Side-chain edits to a minibinder against a Double Cache domain

The target is a Double Cache domain-containing protein from a Desulfobacteraceae bacterium, possibly a single domain of it. Its binding site is a largely hydrophobic surface of strands bordered by loops and a helix.

Target sequence: MFVYNCNKEVMAAHINSKLVGMKLSEFIDKTGRYLSYDLCVEALKPKGGWAEYWWSKAGGTTPERKISYILKVQGQPYEVSAGIYNPSMTLKQLNDMLK

The starting design is a helical minibinder of 78 residues: GEEEESDRLLARLVQRIVPFVIKRAASLGSRRYFRFIIEKARDFQELLRRIDASDDIPEAIEGVDVEEFVEEALRLAQ

This is the structural model for those sequences.
Amino acid sequence: MFVYNCNKEVMAAHINSKLVGMKLSEFIDKTGRYLSYDLCVEALKPKGGWAEYWWSKAGGTTPERKISYILKVQGQPYEVSAGIYNPSMTLKQLNDMLK
Amino acid sequence: GEEEESDRLLARLVQRIVPFVIKRAASLGSRRYFRFIIEKARDFQELLRRIDASDDIPEAIEGVDVEEFVEEALRLAQ
């Protein structure tokens, strides 16, 4: 679970303090995806959205498929996201659950 | 099958948790906002670990009281 400021393009809060203050352009997964920009696009939706990307667990070096839900904080310049590692659920399945 | 059901239930749990965390964090004011989110990030990791270790994963997920999880204010009050 972490916080972006999508307008300033920065990681605003994360349990890994080394990521705090990094530019969102620095978060590129192993497939070349700008994962934080994908999440910021999903945060524009009224009910939020899901994005997929490759990310390493704490203490790990091997990226795994992560699916993250993001939602904009109404009235504040922040977005809150939480994710789980899952190899099989599609973005269509995940976003269909938001209807 | 059973794995697909558990996956869907867990994804729905995330969709329920995030809005409640936002709502509670907004009530704390800007000074405590990020500290609260980081504490809930630790709580969420522990929740996921307990679910994964349970004998009945769907039951463990469905048994989560999201409002109680978010309102565990004792860590922030102490």

The binder's first helix runs across target Trp50, Tyr69, Leu71 and Ile84, while its second covers target Met1, Ala13, Ile15 and Tyr78. All structures and outcomes here are model predictions, and experiments might show otherwise. Each trial is compared with the working design, the best obtained up to that point.

1. Arg8 to Ile with Ala11 to Met gives a large predicted loss in affinity. In the first helix, Ile8 settles against target Met89. Ala11 fits among target Trp50, Met89 and Met97, whereas methionine leaves Met89 and reaches on to Ile67, Ile84, Asn86 and Leu94. The longer side chain may crowd a space suited to alanine, although neither edit is tested alone.

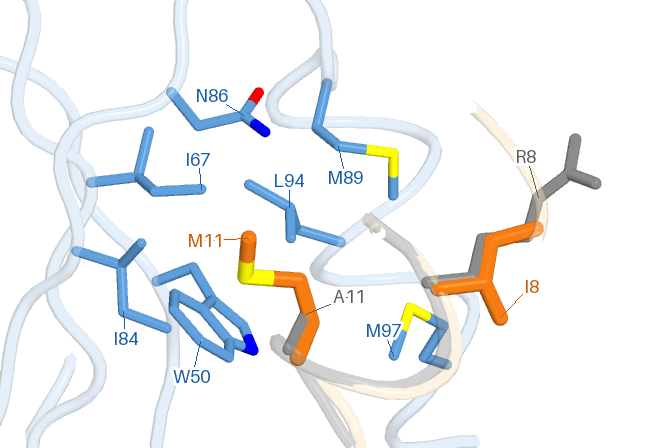
Ala11 to Met and Arg8 to Ile, old side chains gray and new orange, with target residues including Trp50, Met89 and Met97 in blue. Dashes in these pictures mark polar contacts in a single prediction; the text counts only contacts that most of the models share.

2. With Leu10 to Ile and Ile38 to Ser, the binder is expected to rank below the working design. Position 10 still contacts target Ile84, but in the second helix Ser38 only grazes target Ala13 and His14, which isoleucine covers. Lost nonpolar contact is a plausible cause, as is the weaker helix preference of Ile10.

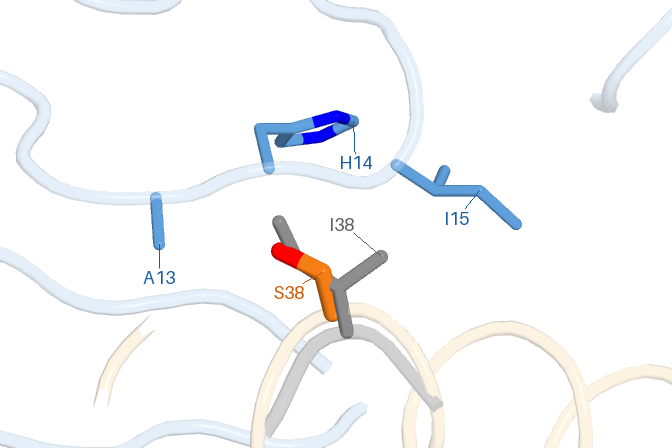
Ile38 to Ser beside target Ala13, His14 and Ile15.

3. Leu10 to Tyr with Ile22 to Asp counts as a severe setback for predicted binding. Beforehand, Leu10 meets target Ile84, and Ile22 lies on target Leu71, Val73 and Val80. The variant cannot be placed reliably, so its contacts are unknown. A carboxylate on that hydrophobic patch would probably be costly, and the bulky tyrosine may contribute.

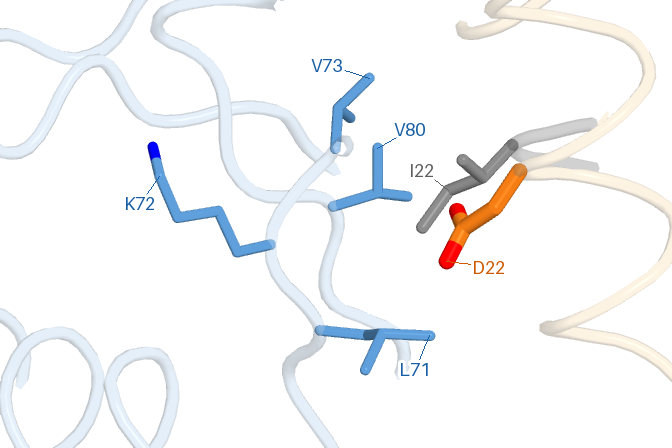
Ile22 to Asp, overlaid on the earlier pose, near target Leu71, Val73 and Val80.

4. In the presence of Asp7 to Asn and Pro19 to Glu, modelled binding appears enhanced. Asn7 keeps aspartate's hydrogen bonds to target Asn86 and Ser88 without its charge. Pro19 rests on target Leu71, whereas Glu19 only brushes Leu71 and Tyr69. These contacts do not explain the gain, but removing a proline may steady the first helix, where Val18 now reaches target Ala82. Both edits enter the working design.

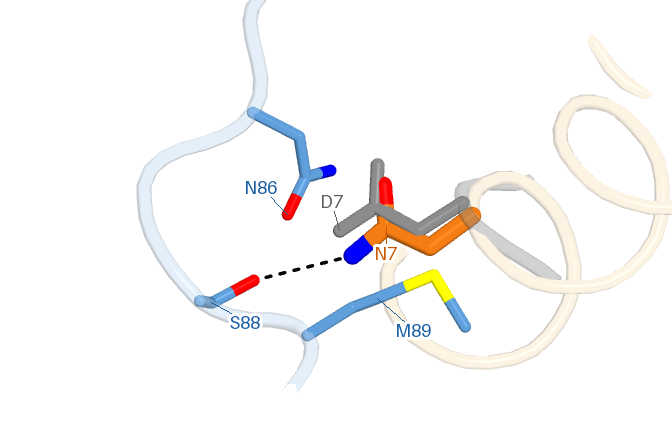
Asp7 to Asn beside target Asn86, Ser88 and Met89.

5. The prediction is that Gln15 to Arg with Phe34 to Leu leaves binding essentially unchanged. Arg15 retains target Tyr69 and Leu98 but loses glutamine's contact and hydrogen bond with Trp50. In the second helix, Leu34 exchanges target Ala12 for Val3 while keeping Ala13 and Tyr78, perhaps preserving enough hydrophobic cover. Neither edit is kept.

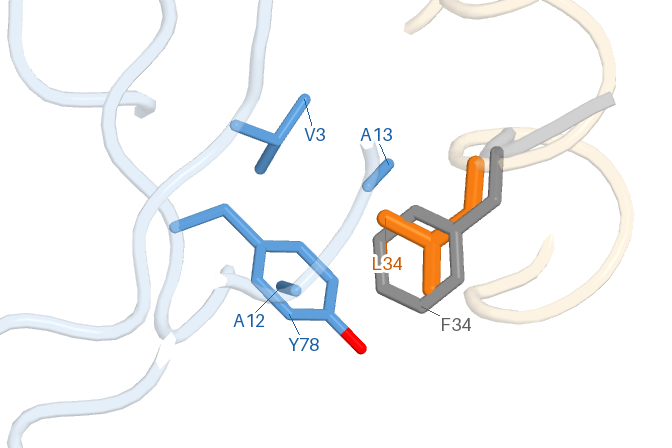
Phe34 to Leu among target Val3, Ala12, Ala13 and Tyr78.

6. Ser6 to Leu with Phe34 to Leu gives a predicted loss in affinity. Leu34 makes the same exchange as before, and position 6 has no lasting target contact with either side chain. Binder Tyr33 loses target Gln76, but the contacts offer no clear cause. Leu6 may be unfavorable, or Arg15 may have masked a cost of Leu34 in trial 5.

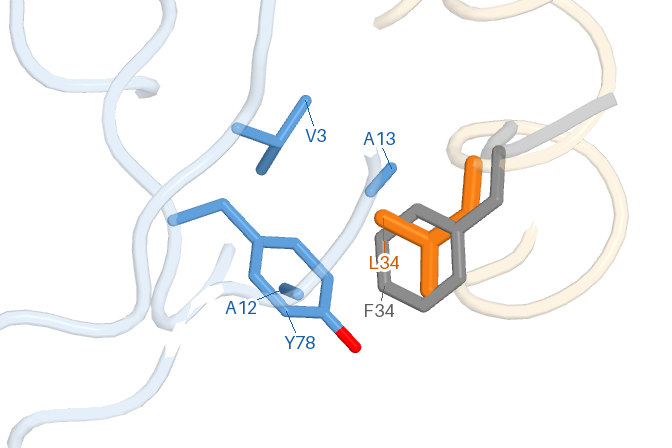
Phe34 to Leu with target Val3, Ala12, Ala13 and Tyr78.

7. With Val21 to Trp and Ile37 to Val, computed binding falls below that of the working design. Trp21, despite its size, contacts only target Met1, as valine does. Ile37 spans target Met1, Val3 and Val80, whereas the shorter Val37 scarcely reaches Met1. The loss may reflect a hydrophobic gap that tryptophan does not fill.

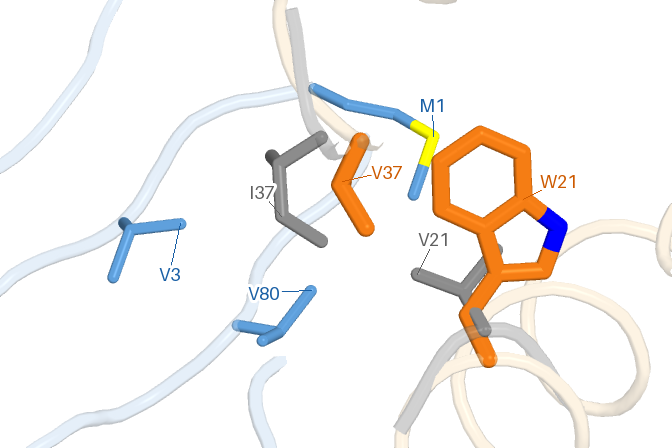
Ile37 to Val and Val21 to Trp near target Met1, Val3 and Val80.

8. Gln15 to Arg with Glu68 to Arg can be called neutral for predicted binding. Arg15 again gives up target Trp50 while holding Tyr69 and Leu98, and position 68, in the fourth helix, has no stable target contact before or after. The hydrogen bond to Trp50 thus seems dispensable, and the working design stands.

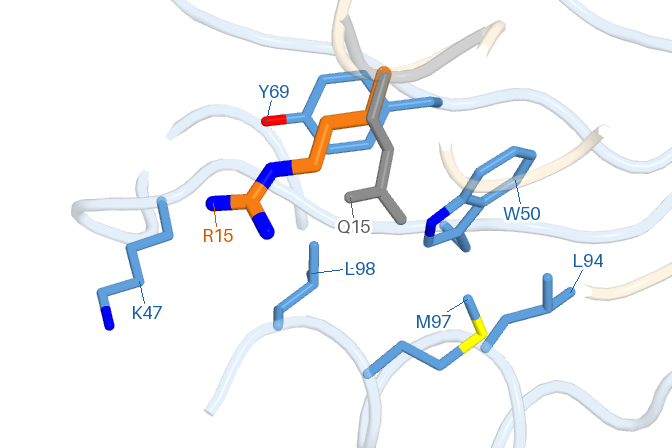
Gln15 to Arg near target Trp50, Tyr69 and Leu98.

9. In the presence of Arg8 to Val and Gln15 to Trp, modelled binding appears diminished. Val8, like arginine, only skims target Met89 and Met97. Trp15 keeps target Tyr69 and Leu98 and trades Trp50 for Met97. Since arginine also loses Trp50 without evident penalty, the ring's bulk or valine's poor helix preference is a likelier explanation.

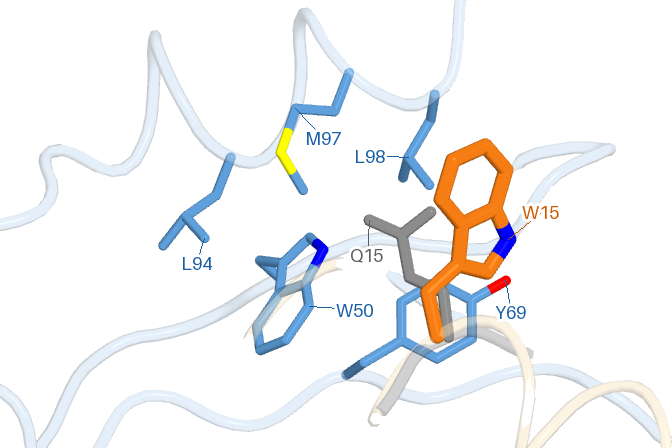
Gln15 to Trp near target Trp50, Tyr69, Met97 and Leu98.

10. Arg8 to Phe with Ile38 to Leu is expected to leave binding about the same. Phe8 lies against target Met89, Gln93 and Met97, where arginine makes little contact, and Leu38 adds target His14 to Ala13. Extra contact at these apparently peripheral positions brings no evident benefit, and neither edit is kept.

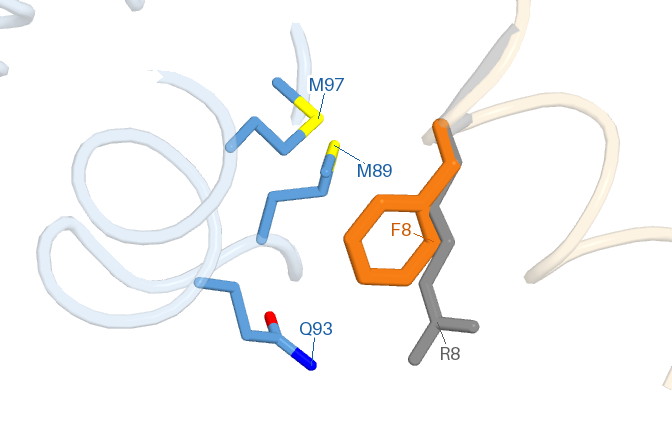
Arg8 to Phe beside target Met89, Gln93 and Met97.

11. Leu10 to Pro with Lys40 to Glu gives a large predicted loss in affinity. Pro10 nearly loses target Ile84, and Glu40 drops lysine's faint contact with target Met1. Binder Asn7 also forfeits its hydrogen bonds to target Asn86 and Ser88, suggesting that proline, which lacks a backbone amide hydrogen, distorts this stretch of helix.

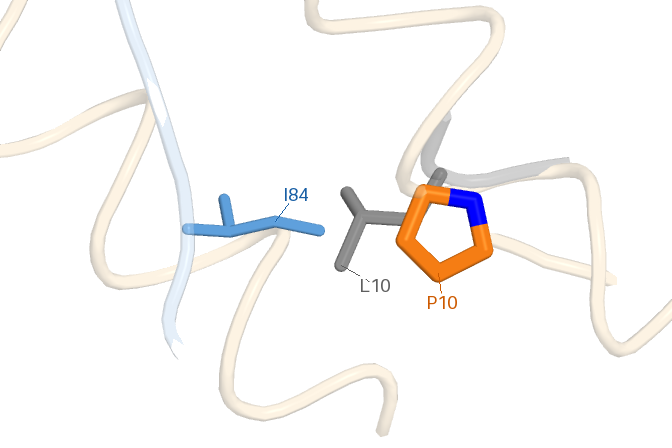
Leu10 to Pro beside target Ile84.

12. With Tyr33 to Leu and Lys40 to Ala, the binder is predicted to rank above the working design. In the second helix, Tyr33 contacts target Val3, Val73, Gln76 and Tyr78, while Leu33 keeps only Tyr78. Ala40 sits against target Met1, which lysine hardly meets. The backbones of binder Ala25, Ala26 and Leu28 gain hydrogen bonds to target Gln76, so the smaller side chains may permit a closer approach. Both edits are carried forward, their separate contributions unresolved.

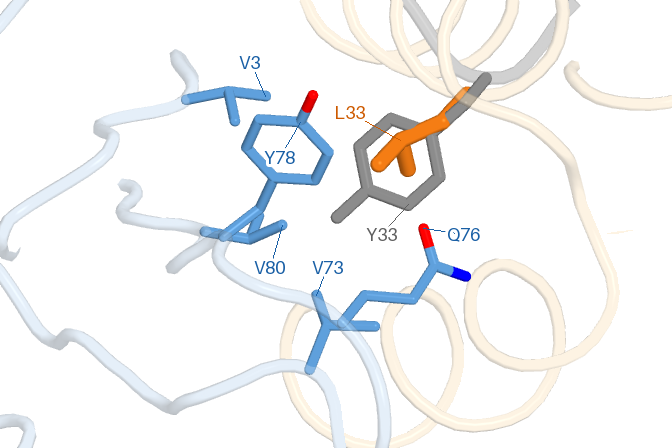
Tyr33 to Leu among target Val3, Val73, Gln76 and Tyr78.

13. Leu10 to Arg with Val18 to Lys counts as a major setback for computed binding. Arg10 retains little of leucine's contact with target Ile84. Lys18 keeps valine's partners, target Tyr69 and Ala82, and adds Val80 and Ser81, but probably buries a charge on this largely nonpolar surface.

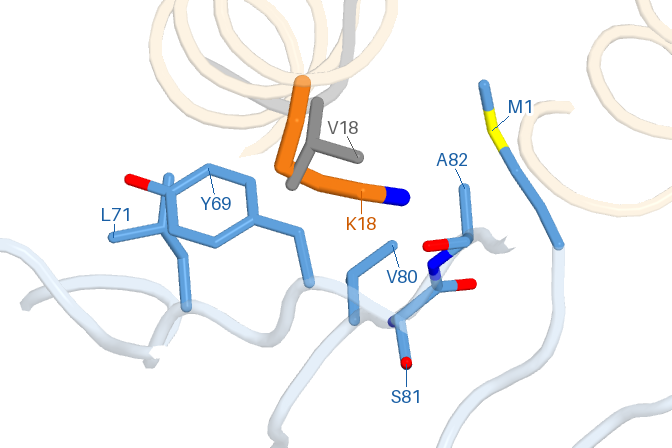
Val18 to Lys near target Tyr69, Val80, Ser81 and Ala82.

14. In the presence of Leu10 to Arg and Ile22 to Pro, predicted binding appears diminished. Arg10 again makes only glancing contact with target Ile84. Pro22 retains target Leu71 but gives up Lys72, Val73 and Val80. Both edits thin the first helix's hydrophobic face, and either could account for the decline.

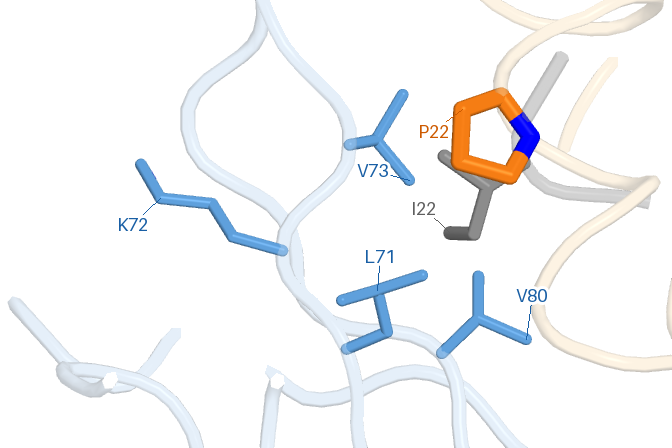
Ile22 to Pro beside target Leu71, Lys72, Val73 and Val80.

15. The prediction is that Ala25 to Ile with Ala41 to Phe weakens binding. Phe41 contacts target Met1 and Ile15, as alanine does. Ile25 loses the backbone hydrogen bond to target Gln76, as does binder Leu28, and binder Ser30 separates from target Tyr78. Added bulk may hold this end of the interface apart.

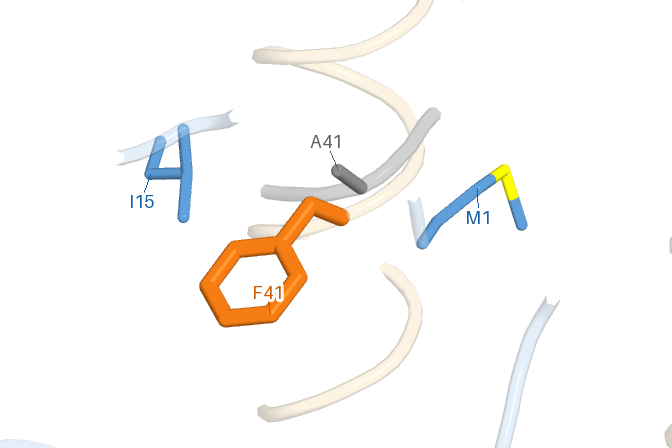
Ala41 to Phe beside target Met1 and Ile15.

16. Ser30 to Asp with Phe44 to Asp makes no real difference to predicted affinity. Asp30 preserves serine's contact and hydrogen bond with target Tyr78, while Asp44 abandons phenylalanine's contact with target Ala82. That contact seems to matter little, unless the edits offset each other, and neither is kept.

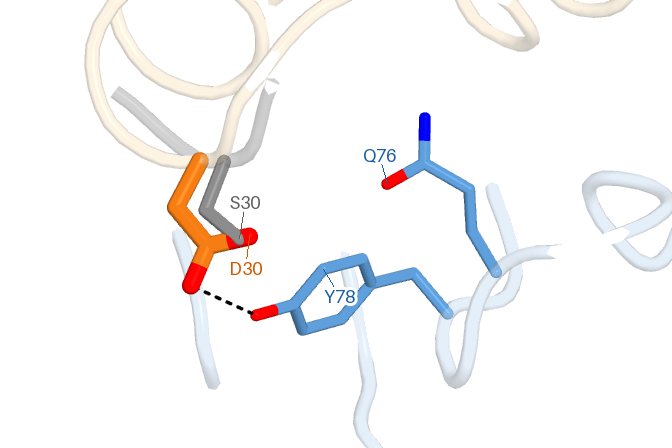
Ser30 to Asp beside target Gln76 and Tyr78.

The best design overall comes from trial 12 and carries Asp7 to Asn, Pro19 to Glu, Tyr33 to Leu and Lys40 to Ala. It is predicted to bind far better than the starting design, through a confidently modelled interface.

Final sequence: GEEEESNRLLARLVQRIVEFVIKRAASLGSRRLFRFIIEAARDFQELLRRIDASDDIPEAIEGVDVEEFVEEALRLAQ

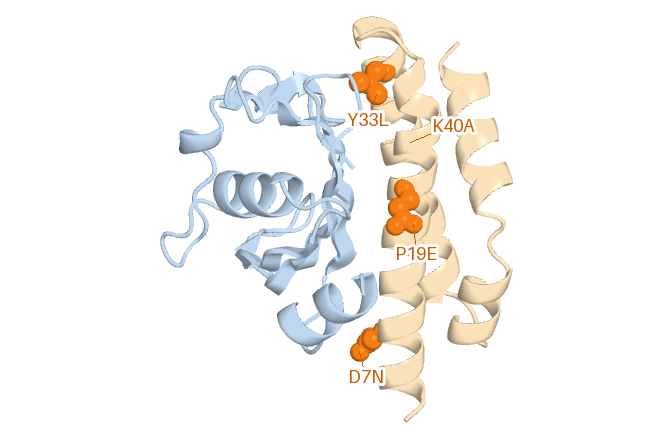
The final complex, with the target pale blue, the binder pale orange and side chains that differ from the start as orange spheres.

The predictions favor a binder with hydrophobic side chains of moderate size along the interface: Leu10 on target Ile84, Val18 on target Tyr69 and Ala82, Ile22 on target Leu71, Val73 and Val80, and Ile37 on target Met1, Val3 and Val80. Binder positions 34 and 38 seem best kept nonpolar, and alanine is favored at 11, 25, 40 and 41, together with leucine at 33. Polar contacts flank this core, joining binder Asn7 to target Asn86 and Ser88, binder Ser30 to target Tyr78, and the backbone around binder Ala25 to target Gln76. Binder positions 8, 15 and 44 tolerate some change. Although paired edits leave individual effects uncertain, the predictions disfavor charge in the hydrophobic core, proline in the first helix, shortened core side chains and bulk where alanine already fits.